Designing a minibinder against a copper-exporting ATPase

A tryptophan among a run of lysines is the most distinctive residue of this site on copper-exporting P-type ATPase A from Bacteroidales. The starting design is a helical minibinder of 83 residues. All structures and outcomes described here are computed rather than measured, and real binding may differ.

The target sequence, which may be one domain of the protein: MKTRKLFLFAISLLLFGLTANAQEKKNGKQKKDVVTFTVNMTCDNCKKRIEKNVSWEKGVKDLRVDLEKKAVTITYNPQKTTKEKLKTTIEKLEYTCEIAE

The starting binder: SPFNEMMRQARALLRLMAQLPPHPPPAQQRALDARMKAFLRAFIRAQADADDNPEMPEETRRREQREIPRAHRRVERADARVQ

In silico complex, binder last:
């Protein structure tokens, strides 16, 4: 029956569209994201501890720590880490860490 | 390449750490800290290059994206032994 074959062909095209959505991981935009945290760091040693421990995270592409503004800005690959993982890394050093607006 | 520089820094750092006792004296700790800083800087550059370099052949990109975390883990384990 020709209509059943066309229907199955249409379903196959819909499934192909679902696989095409998986292709968006090929998009270069998914390799880069930026987060800024406010961190209660007070001294140069605090800054150094944060720099070392954040630099160990897979996927970190740039790291800027501003002690005066208490701001940590991280450029990262969201395929390899997350802002939540980065937040946890800083909190494990016993600092408060909140996403800055 | 940023990858080759990172690997060079990793090898130099691993050789240094292999020669150190646990909890090394201050002068040796300062030398270790300097080498670690150089490695971490090169590691970040290599990650960024492997992700962002449009001229990198895809085969090279996949290899570097596999090898960069391996180098990181080797250095991390060696540092844990020394610290």
């Amino acid at each position: 029956m020709k209509t059943r074959k066309l229907f199955l062909f249409a379903i196959s095209l819909l499934l192909f569209g679902l696989t095409a959505n998986a292709q968006e991981k090929k998009n270069g935009k998914q390799k880069k994201d930026v987060v800024t945290f406010t961190v209660n760091m007070t001294c140069d040693n605090c800054k150094k501890r944060i720099e070392k421990n954040v630099s160990w995270e897979k996927g970190v592409k740039d790291l800027r720590v501003d002690l005066e503004k208490k701001a940590v800005t991280i450029t990262y690959n969201p395929q390899k880490t997350t802002k939540e993982k980065l937040k946890t890394t800083i909190e494990k050093l016993e600092y408060t860490c909140e996403i800055a607006e | 390449s940023p990858f080759n520089e990172m690997m060079r820094q990793a090898r130099a750092l691993l050789r240094l750490m292999a020669q150190l006792p646990p909890h090394p004296p201050p002068a040796q700790q300062r030398a270790l800290d300097a080498r670690m800083k150089a490695f971490l800087r090169a590691f970040i550059r290599a990650q960024a290059d492997a992700d962002d370099n449009p001229e990198m052949p895809e085969e090279t990109r996949r290899r570097e994206q596999r090898e960069i975390p391996r180098a990181h883990r080797r250095v991390e384990r060696a540092d844990a032994r020394v610290q």

The tryptophan, target W56, lies at the end of a helix, just after K52 and S55 and before a loop that leads into the strand bearing K61 and D62. The binder meets this surface with its second and third helices. Each mutant is made from the best design so far, called the parent, and is compared with it.

1. H72V replaces a histidine in binder helix 3 that rests against target W56 and hydrogen-bonds to its backbone. In silico, this substitution should lower affinity sharply. The mutant cannot be placed reliably on the target, so its contacts are unknown. Valine is short and its side chain cannot form a hydrogen bond, so it probably gives up both of the histidine's roles.

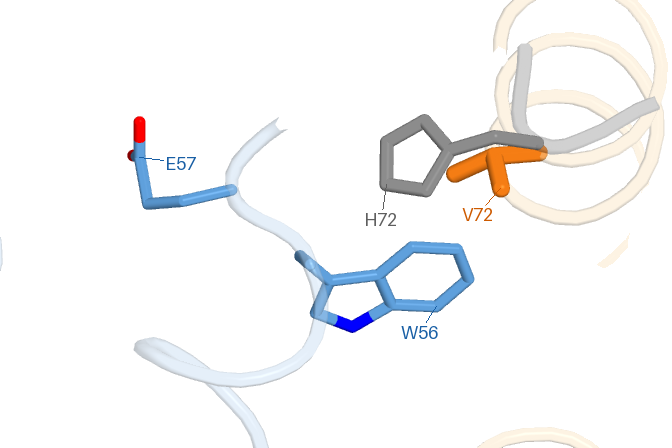
H72V laid onto the parent's pose near target W56 and E57, with the old side chain in gray, the new one in orange and target residues in blue. Only one of the repeated predictions is pictured each time, with dashes for its possible hydrogen bonds; a bond that most other predictions lack is treated as absent in the text.

2. A48W puts a large ring in binder helix 2, where alanine touches target K61. In this binder, the substitution is predicted to reduce binding. No dependable pose emerges, but tryptophan may simply need more room than this position offers.

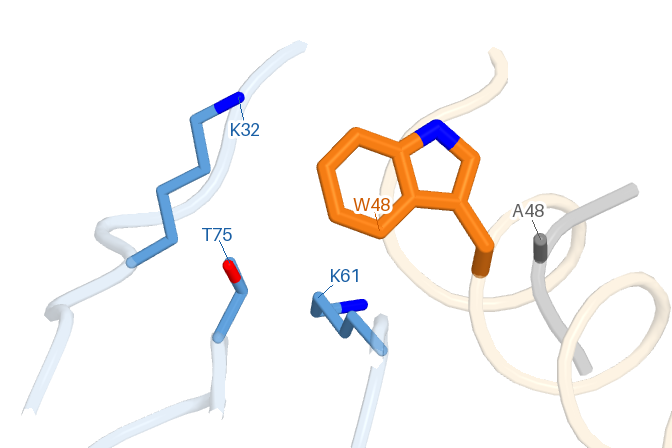
A48W with target K32, K61 and T75.

3. A48Q, H72V and D79E together alter the binder's alanine against target K61, its histidine on target W56, and a helix 3 aspartate that forms a salt bridge with target K52. Once they are made, the binder is expected to grip far more loosely than the parent does. Its placement is uncertain. H72V is very damaging alone and could explain the whole loss, so we learn little about the other two.

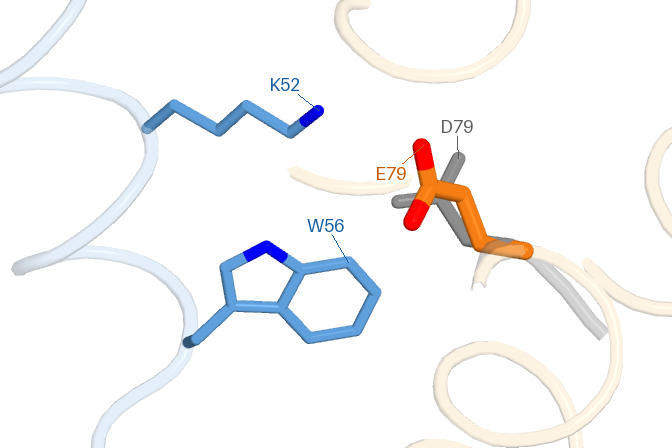
D79E laid onto the parent's pose, with target K52 and W56.

4. F39W, L40E and D79T come as a group. In binder helix 2, F39 has no consistent partner, while L40 lies across target K52, S55 and W56; binder D79 pairs with target K52. Predicted affinity decreases relative to the parent, and no trustworthy contacts can be assigned. Burying a carboxylate in place of leucine could be costly, as could losing the salt bridge, but the effects cannot be separated.

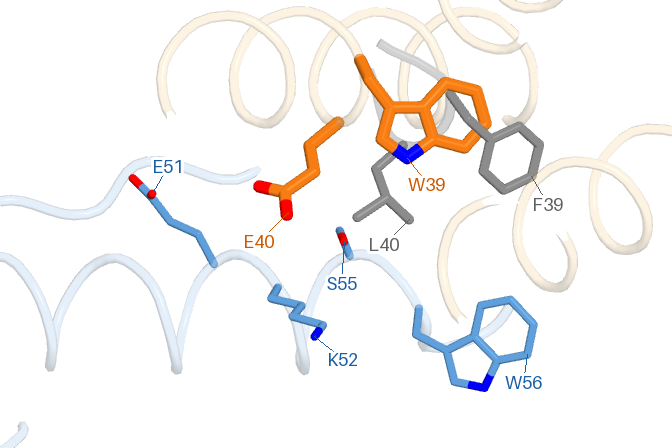
L40E and F39W with target E51, K52, S55 and W56.

5. L40I reshapes the same leucine over target K52, S55 and W56, while R61Y replaces a binder helix 3 arginine with no regular target contact. Were the binder to take on both, the expected result would be a large loss of binding. The complex has no well-defined arrangement. Isoleucine branches closer to the backbone than leucine and may fit poorly, although R61Y could also be responsible.

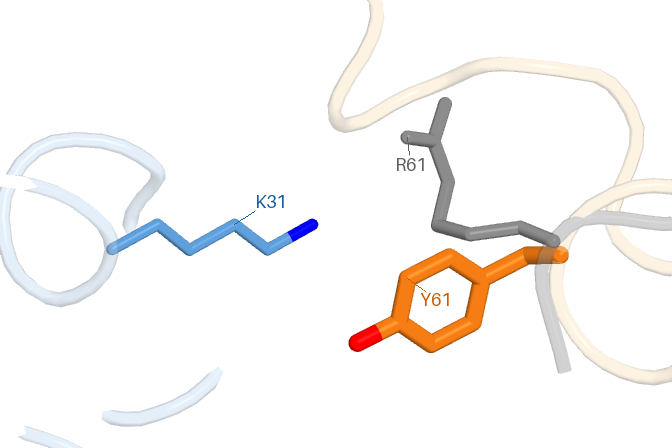
R61Y laid onto the parent's pose, with target K31.

6. I44E introduces a charge in binder helix 2, where isoleucine sits against target S55, V60 and K61. In silico, affinity should fall steeply. No reliable pose is found. Although glutamate might in principle pair with the lysine, the likelier reading is that this spot needs nonpolar packing. The starting design is still the parent.

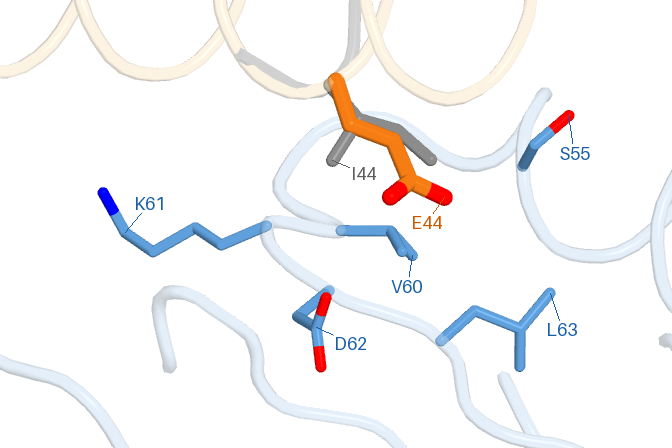
I44E with target S55, V60, K61, D62 and L63.

7. K37R exchanges one positive side chain for another at a binder helix 2 position that makes no lasting contact. In this binder, the substitution boosts predicted binding, and the mutant becomes the parent. R37 lies against target E51 and forms a salt bridge with it, despite approaching the positive charge of target K47. The whole pose shifts: binder D33 now pairs with target K48, while coming near the negative target D44. Binder M36 leaves target W56, and binder L40 leaves target S55 and W56. Arginine's longer reach and broad charged tip probably favor this arrangement, with the new salt bridges outweighing the lost packing.

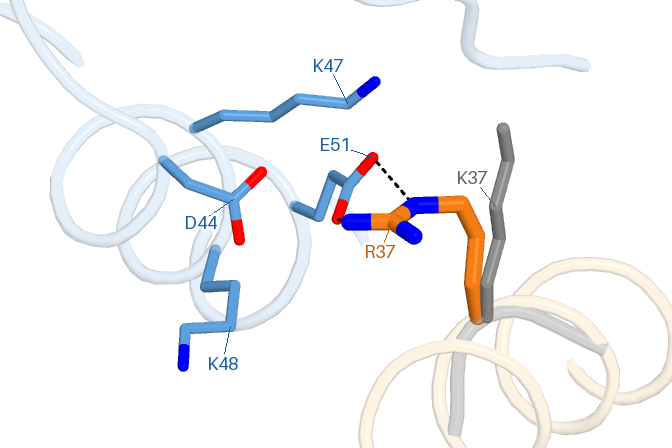
K37R, with the earlier binder laid onto the new pose, beside target D44, K47, K48 and E51.

8. Q47R, E76Q and D79Y are made together. In the shifted pose, binder Q47 in helix 2 only grazes target E57; in helix 3, binder E76 forms a salt bridge with target K52, and D79 no longer has a regular partner. With these substitutions, the binder is predicted to grip more tightly than the parent, and all three are carried forward. R47 hydrogen-bonds to the backbone of target S55, W56, E57 and V60. Q76 still touches target K52, and Y79 hydrogen-bonds to target K48. Meanwhile, binder F43 and H72 lose contacts with target S55, as does binder R73 with target W56. Arginine suits the exposed carbonyl oxygens at the end of a helix, making R47 a plausible contributor, though this mutant does not isolate it.

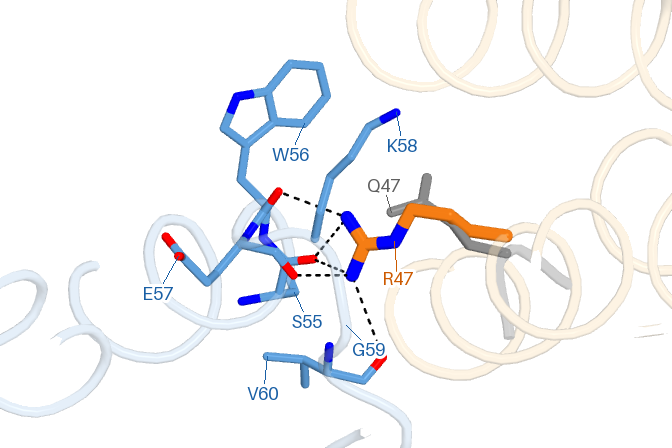
Q47R with the target segment from S55 to V60.

9. R47P replaces the binder arginine that bonds to the backbone of target S55, W56, E57 and V60. Computed affinity drops far below the parent's, and the binder finds no convincing position. Proline cannot donate those hydrogen bonds and is also likely to distort helix 2, so either effect could be at work.

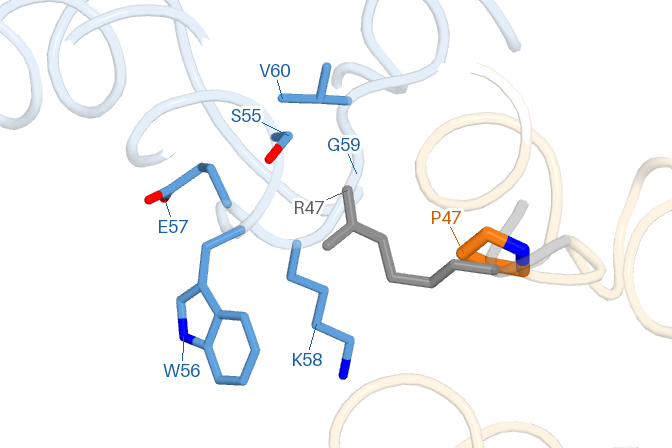
R47P with target residues S55 through V60.

10. H72R changes the binder histidine that rests on target W56. Were the binder to adopt it, the modelled result would be an improvement in binding, so it joins the parent. R72 keeps the contact with W56, binder F39 now reaches that ring too, and binder L40 settles against target K52 and S55. Binder R37 moves away from target K47 and gives up a salt bridge it has in the parent with target D44, while binder I44 loses target V60. A flat, positive guanidinium group can lie favorably against an aromatic ring, which the short valine tried earlier cannot imitate. The benefit may also come from the neighboring packing.

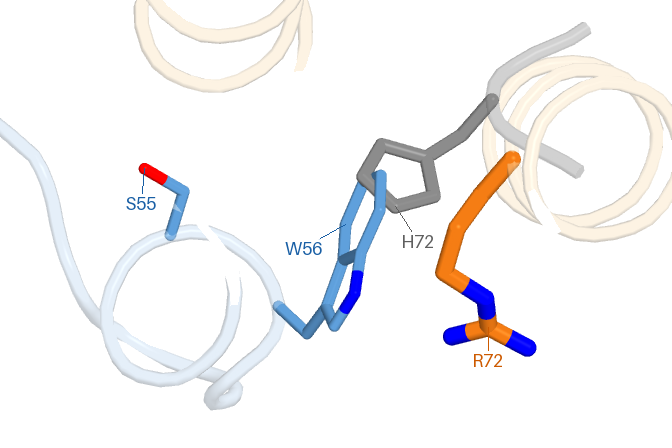
H72R with target S55 and W56.

11. A48D places a small acid where the binder's alanine touches target K61. In silico, this should leave affinity about the same, and the parent keeps alanine. D48 forms a salt bridge with K61, but binder D51 loses its own with target K80, and binder I44 trades target D62 for V60. Gains and losses may cancel. Position 48 seems to accept a small side chain more readily than the bulky tryptophan.

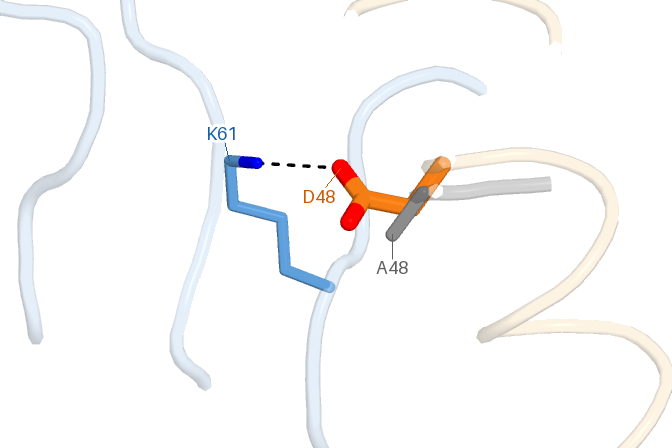
A48D with target K61.

12. M7Q alters a binder helix 1 residue with no persistent target contact, and Q76E restores the original glutamate where glutamine now leans on target W56. In this binder, the pair is predicted to boost binding, and both are kept. Q7 stays out of the interface, while E76 retains the packing and adds a hydrogen bond to W56. Binder D51 loses its salt bridge with target K80, and binder R37 again nears target K47. The new hydrogen bond is the most visible explanation, though M7Q may contribute. Notice that E76 paired with target K52 in an earlier parent: a residue's role depends on the pose around it.

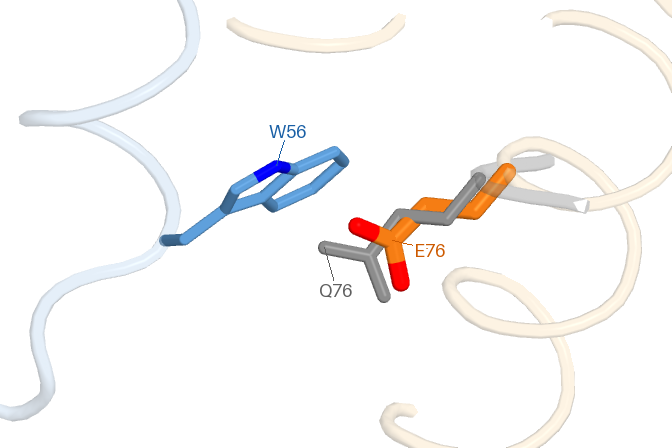
Q76E with target W56.

13. Y79R replaces the binder tyrosine that now lies along target K52. Once it is made, the binder is expected to grip about as tightly as the parent, which stays unchanged. R79 brings a positive charge close to K52. That this costs so little suggests a forgiving position, perhaps because water screens the repulsion.

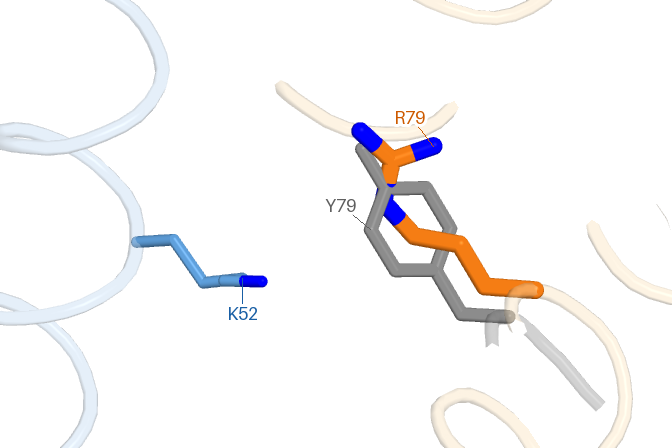
Y79R with target K52.

14. L40T, I44T and D51I all fall in binder helix 2. L40 covers target K52, S55 and W56; I44 spans target S55, V60, K61 and D62; and D51 touches target K80. Relative to the parent, predicted affinity decreases greatly. The pose is too uncertain to give contacts. Smaller, more polar threonines probably weaken the central packing, in line with earlier mutants at 40 and 44, but the share due to D51I is unknown.

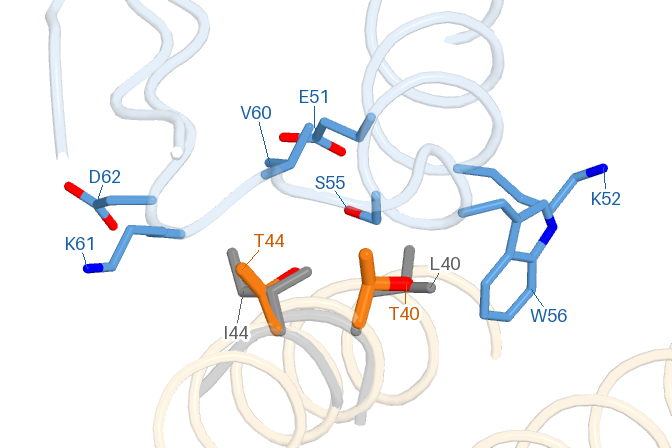
I44T and L40T laid onto the parent's pose, with target residues including K52, S55, W56, V60 and K61.

15. R72D reverses the charge of the binder residue lying on target W56. Were the binder to take it on, the predicted result would be a severe loss of binding. D72 still touches W56, but binder F39 and L40 both lose hold of that ring. Mere contact is apparently insufficient: histidine and arginine offer flat surfaces with some reach, whereas aspartate, like valine, is probably too short, and it cannot form a cation–π interaction.

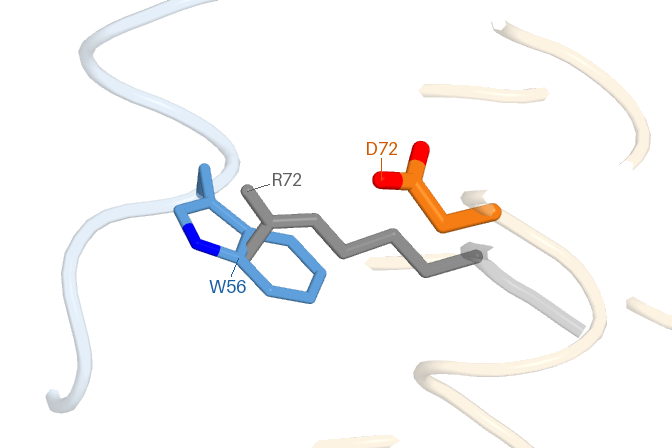
R72D with target W56.

16. R41V and R47M remove two arginines from binder helix 2. R41 forms a salt bridge with target D62, and R47 bonds to the target backbone around W56 while touching target K58. In silico, the pair should lower affinity substantially. Neither new side chain keeps a regular contact. Binder A48 loses target K61 and binder D52 loses its hydrogen bond to target N77, although binder D51 regains its salt bridge with target K80. Nonpolar side chains cannot reproduce the arginines' polar bonds, which likely explains the loss without telling us which arginine matters more.

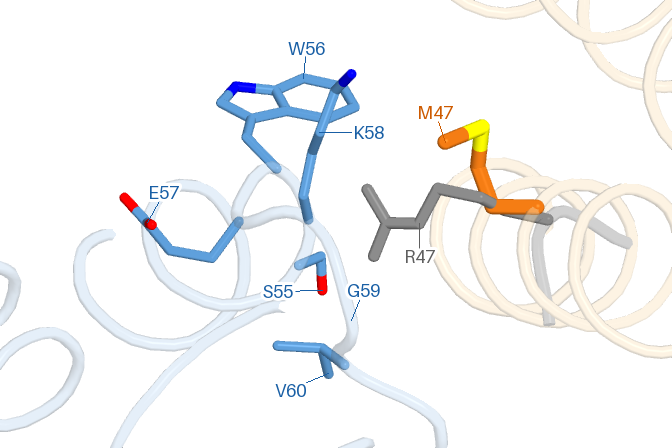
R47M with the target stretch from S55 to V60.

17. R41L and D52Y change the binder arginine paired with target D62 and a helix 2 aspartate that pairs with target K61 and hydrogen-bonds to target N77. In this binder, they greatly reduce predicted binding, and the parent stands. L41 only brushes target D62 and L63, and Y52 lies against target Q30 and K80. Binder R45 takes over the salt bridge to D62, while binder P69 reaches target W56 and binder R72 bonds to the backbone of target K52. However, binder F39 loses target W56, and binder L40 loses target K52 and S55. The new contacts apparently cannot make up for the original charge pairs and central packing.

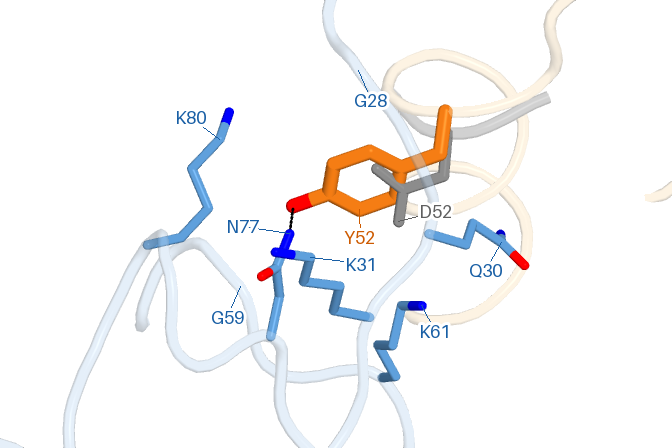
D52Y with target residues including Q30, K61, N77 and K80.

The best design overall is mutant 12, which carries M7Q, K37R, Q47R, H72R and D79Y, with position 76 back at glutamate. It is predicted to bind far better than the starting design, and its interface is modelled with confidence.

Its sequence: SPFNEMQRQARALLRLMAQLPPHPPPAQQRALDARMRAFLRAFIRARADADDNPEMPEETRRREQREIPRARRRVERAYARVQ

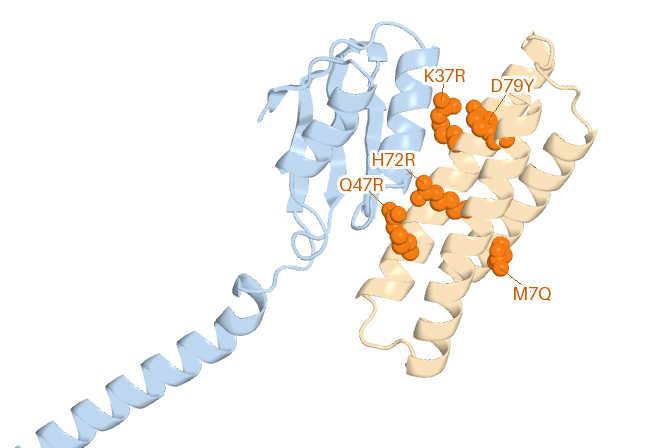
The whole final complex, with the target in pale blue, the binder in pale orange and side chains that differ from the start as orange spheres.

The predictions favor a binder that surrounds target W56, using the nonpolar F39, L40 and F43 from helix 2, together with arginine at 72 and a hydrogen-bonding glutamate at 76 from helix 3. Beside this cluster, they favor a hydrophobic isoleucine at binder position 44 and an arginine at 47 that reaches the backbone where the target helix ends. Complementary charges flank the center, with binder D33, R37, R41 and D52 meeting target K48, E51, D62 and K61, respectively. Of these, only R37 is tested alone.

There is some freedom at binder position 48, which accepts alanine or aspartate, and at 79, which accepts tyrosine or arginine. The predictions argue against a bulky ring at 48, a short side chain at 72, an acid at 44 and proline at 47. With less certainty, because the substitutions come in groups, they also discourage polar or β-branched residues at 40 and uncharged replacements at 41, 47 and 52.